Side-chain changes in a nanobody against a Deinococcus cupin

A surface of exposed strands and loops poses a mixed chemical problem: a binder has to cover nonpolar side chains while leaving nearby charges and backbone groups with partners, whether its own atoms or water. The target here, a quercetin dioxygenase-like cupin family protein from Deinococcus, presented such a surface to a nanobody. All structures and binding effects described below were predicted by computation, and none was measured in a laboratory.

Target sequence: MKAVVRNWKDVPAEEPAPGVTRKYVHGEQAMVAQFELGGGSVVLWHEHPHEQISVIVSGRLRFEFGSPDAPDIMEAAAGDTVVIPGGLPHRVTVLEGARVLDVFAPPREDWTLARVEATDAG

Starting nanobody: QLQLVETGGGLVKPGGSLRLSCVVSGFTVSDAAMAWVRQAPGKELEWVSDISEDDKKPYYADSVKGRFTISTDNAKNTLYLQMSSLKPEDTAVYYCARFSDSDYYFASYWGQGTQVTVSS

Residues are numbered sequentially along each chain, without an antibody numbering scheme. Every change was made in the binder, and each candidate was compared with the reference, meaning the best design up to that point.

In the starting design, the binder's CDR3 loop placed F106 against target P16, A17, V20, F35 and V43, F99 against target L44, and Y105 against target H46. In CDR2, D50 formed a salt bridge with target R91, and Y59 lay against target W45 and R91. The framework also took part, with W47 on target G40 and V42, W110 on target P18, and E44 hydrogen-bonded to the backbone of target G39.

The first candidate carried D103N in CDR3, and computed binding went down. D103 had only grazed target R22, and the variant could not be placed reliably on the target. Losing the negative charge may have removed an attraction to that arginine, although so faint a contact is thin evidence.

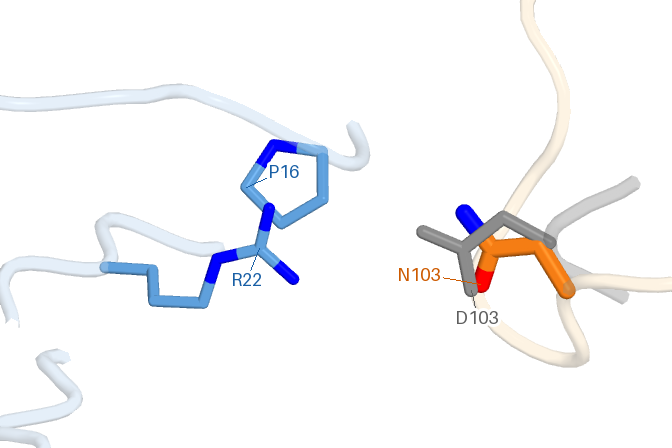
D103N near target P16 and R22, with the old side chain in gray, the new one in orange and target residues in blue. Each close-up shows one of several predicted models, with close polar atoms joined by dashes; some don't hold up in repeat predictions, and the text doesn't count them.

Combining D50E with Y59E in CDR2 was predicted to diminish binding greatly. D50 had touched target L44 as well as pairing with R91, and Y59 had covered target W45 and R91. No dependable complex emerged with the glutamates. Extra negative charge near the arginine was apparently not enough, but the effects of the two changes could not be separated.

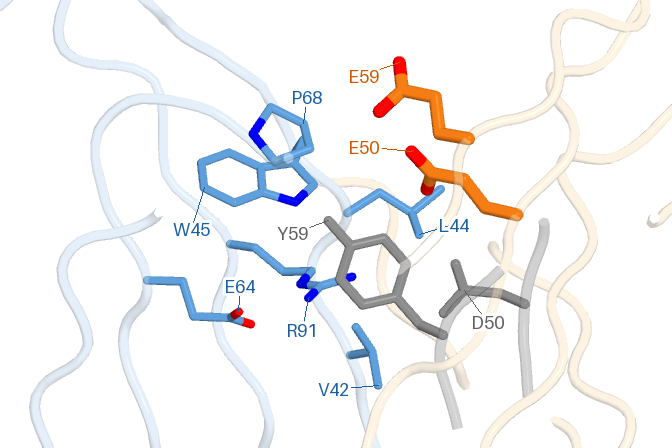
D50E and Y59E with target V42, L44, W45, E64, P68 and R91.

With D50E and Y59N, the nanobody was again far less likely to bind, by the model. Its position on the target was uncertain. Since a neutral residue at binder position 59 gave no rescue, suspicion fell on the shared D50E, whose extra methylene could misplace the carboxylate, though both candidates also lacked the tyrosine.

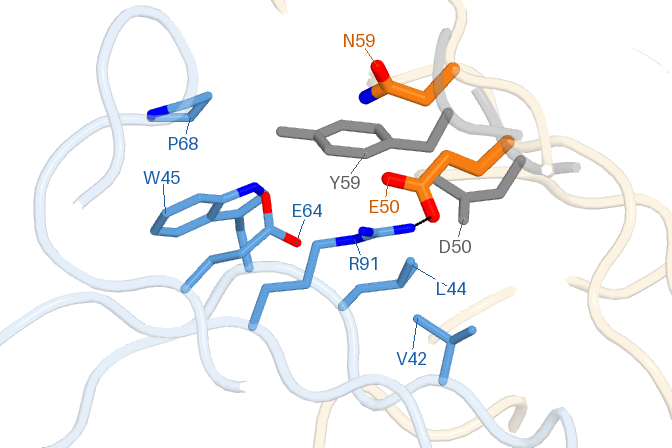
D50E and Y59N with target V42, L44, W45, E64, P68 and R91.

Y104I in CDR3 left computed binding about where it was. The tyrosine had brushed target L44 and H46, whereas isoleucine settled against both and against V43. The binder also shifted, so that its Y105 reached target F35 while its F106 left target V43. These gains and losses may have cancelled, and the change was not kept.

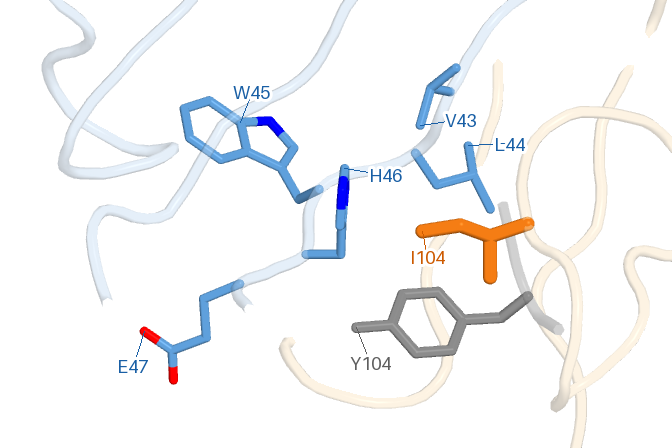
Y104I beside the target stretch from V43 to E47.

Y59W was predicted to be harmful. Tyrosine had fitted against target W45 and R91, while the tryptophan variant gave no trustworthy arrangement. The larger ring system may have been hard to accommodate there.

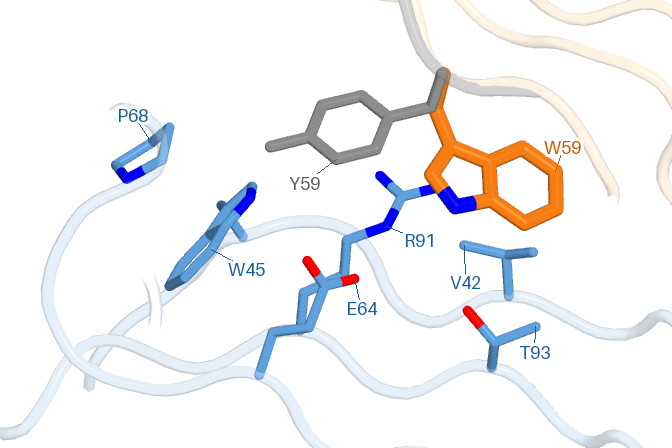
Y59W laid onto the reference pose, with target residues including W45, P68 and R91.

With D50Q, computed binding fell steeply. Glutamine is neutral and longer than aspartate, so it could not reproduce the salt bridge to target R91, and the model found no convincing placement. This single change showed that binder position 50 was sensitive by itself, probably in charge, reach or both.

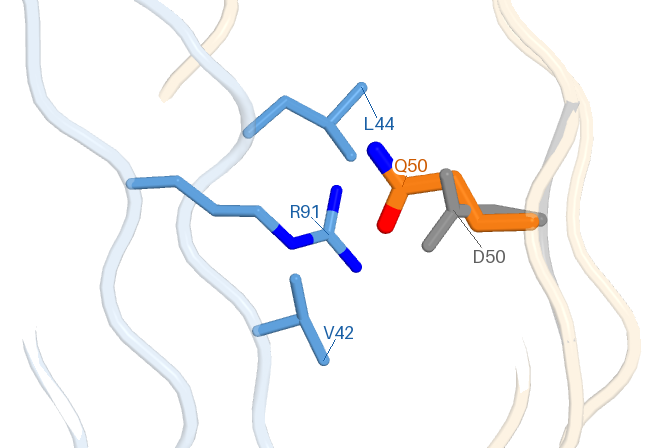
D50Q laid onto the reference pose, with target V42, L44 and R91.

F99R in CDR3 was predicted to be very harmful. Phenylalanine had rested on target L44, and no reliable contacts could be assigned to the arginine. A likely reason is that a charged group is costly to strip of water and gains little from facing a leucine. The starting design remained the reference.

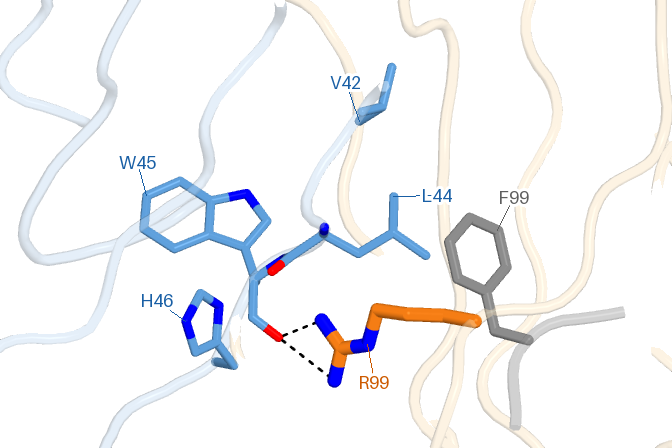
F99R with target V42, L44, W45 and H46.

The next candidate carried S108V in CDR3, and computed binding went up. Serine had made no lasting contact, while valine lightly touched target P16, A17 and P18. Elsewhere, binder E44 gained a hydrogen bond to the backbone of target G97, binder L45 formed a backbone-to-backbone hydrogen bond with target G40, and binder W47 reached target T93. Valine suits a nonpolar loop, but some of the benefit may have come from better seating of the framework. This candidate became the reference.

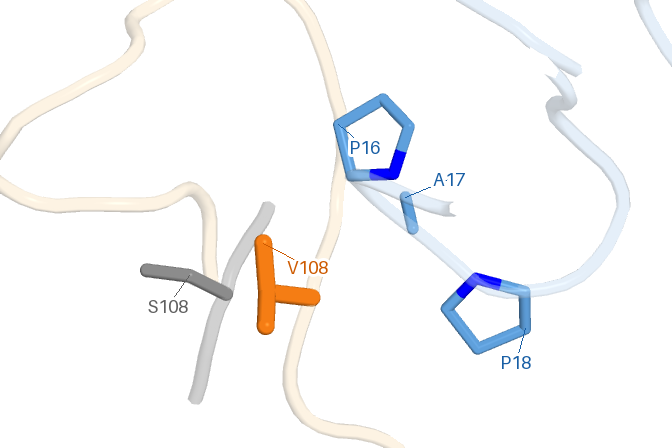
S108V beside target P16, A17 and P18.

On that background, A107M was predicted to boost binding greatly. Alanine had skimmed target A17 and P18, whereas methionine lay against target V42. Its long, flexible side chain plausibly covered nonpolar surface that a methyl group could not reach. Binder E44 also met target E96, and binder Y104 gained contact with target P16 and a hydrogen bond to target R22. The reference now carried both A107M and S108V.

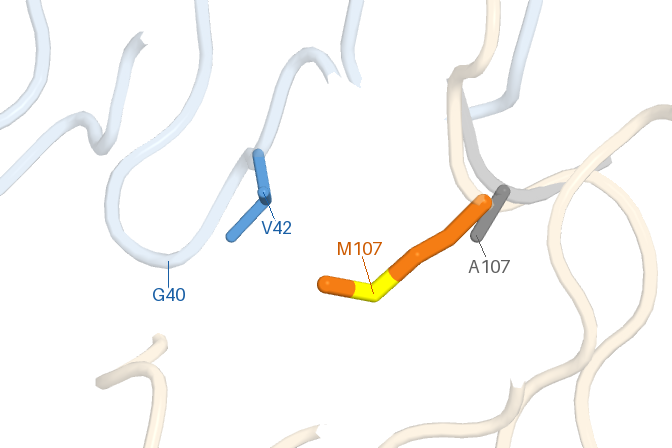
A107M with target G40 and V42.

A33V in CDR1 together with M107T made the design much less likely to bind, by the model. A33 had been at the fringe of target L44 and M107 had covered target V42, but the variant had no well-defined placement. Short, polar threonine probably gave up what methionine had supplied, although the added bulk at binder position 33 could also have contributed. Neither change was kept.

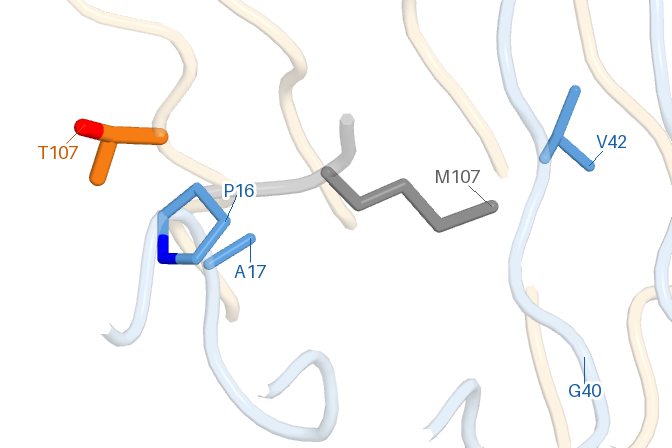
M107T laid onto the reference pose, with target P16, A17, G40 and V42.

The pair Y59P and S100G was predicted to be helpful. In the reference, Y59 had hydrogen-bonded to target W45 and leaned on R91, while proline kept only a glancing contact with that arginine. Binder position 100, in CDR3, had no persistent target contact before or after. Binder E44 gained a hydrogen bond to the backbone of target G39, and binder Y105 reached target V43. A close approach between the negative charges of binder D103 and target D110 disappeared, as did the contacts of binder Y104 with target P16 and R22.

This mixed exchange did not clearly explain the gain. Proline restricts a backbone and glycine frees it, so altered loop shape is a possible cause, but neither change could be credited alone. Both entered the reference.

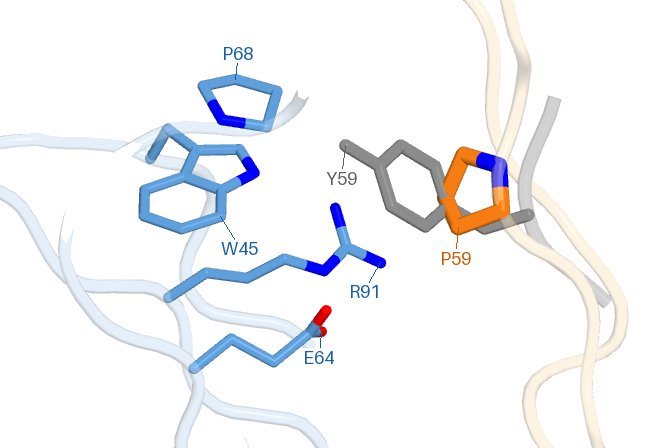
Y59P with target W45, E64, P68 and R91.

Y105Q in CDR3 was predicted to be harmless, with no clear benefit. Tyrosine had lain against target V43, L44 and H46. Of these, glutamine held only L44, but it preserved the backbone-to-backbone hydrogen bond with that residue. Binder F106 gained target L37, while binder D103 again came near the like charge of target D110. The backbone bond may have mattered more than the ring. The reference stayed as it was.

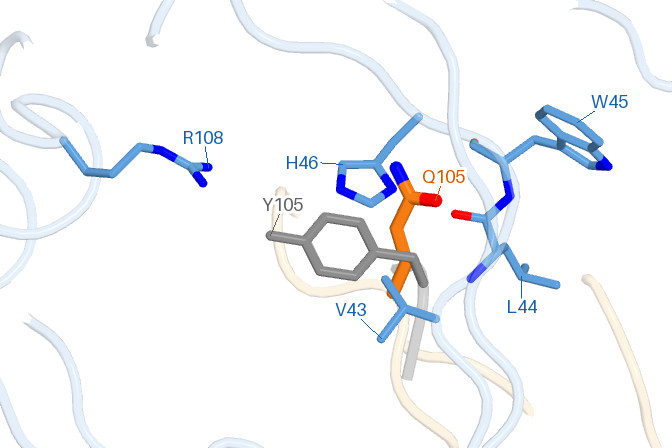
Y105Q with target V43, L44, W45, H46 and R108.

D50Y combined with F106I sent computed binding sharply down. D50 had paired with target R91 and F106 had nestled among target P16, A17, V20 and V43, but the variant found no reliable seat. Tyrosine cannot supply the salt bridge, and isoleucine may cover less of that nonpolar patch. Either or both could explain the loss, and neither was kept.

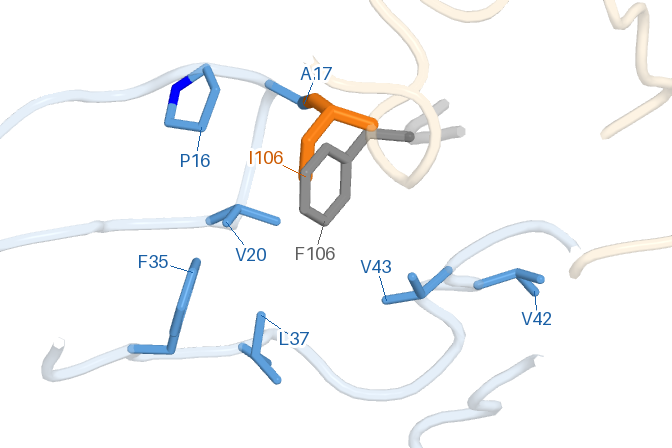
F106I with target residues including P16, A17, V20, F35 and V43.

With Y105V, computed binding held roughly steady. Valine lost target H46 but kept the contacts with target V43 and L44, including the backbone hydrogen bond. That both glutamine and valine were tolerated here supported the inference that the aromatic ring was dispensable. The reference kept its tyrosine.

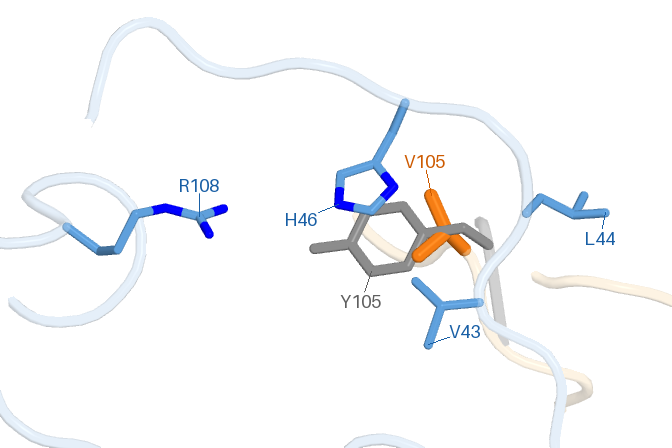
Y105V with target V43, L44, H46 and R108.

S52D in CDR2 made no appreciable difference to predicted binding. Neither serine nor aspartate stayed in touch with the target, so the added charge probably had no partner there to attract or repel. The change was not carried forward.

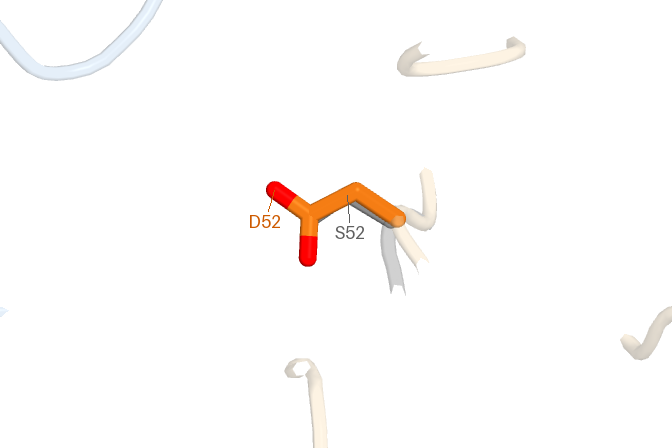
S52D, with no target residue near enough to be drawn.

The best design overall carried Y59P, S100G, A107M and S108V. By the model, it was far more likely to bind than the starting nanobody, and its interface was predicted with confidence.

Final nanobody: QLQLVETGGGLVKPGGSLRLSCVVSGFTVSDAAMAWVRQAPGKELEWVSDISEDDKKPPYADSVKGRFTISTDNAKNTLYLQMSSLKPEDTAVYYCARFGDSDYYFMVYWGQGTQVTVSS

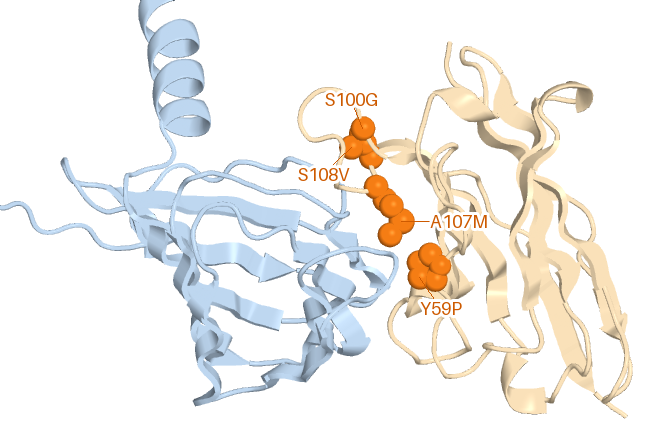
The final complex, with the target in pale blue, the binder in pale orange and the side chains that differ from the start as orange spheres.

Against this target, the predictions favored nonpolar coverage by the binder's CDR3: F99 on target V42 and L44, F106 among target P16, A17, V20 and V43, the long M107 on target S41 and V42, and a small nonpolar residue such as valine at binder position 108. They also favored a short acid, binder D50, opposite target R91. The framework completed the interface, with W47 and W110 supplying aromatic surface and E44 and L45 hydrogen-bonding to the target backbone, although these positions were never varied.

Binder positions 52, 104 and 105 tolerated the changes tried, with position 105 keeping its backbone bond to target L44. Binder position 59 did well as proline alongside G100. The predictions argued against replacing binder D50, neutralizing binder D103, or placing arginine at position 99 or tryptophan at position 59, and they favored avoiding a short side chain at position 107.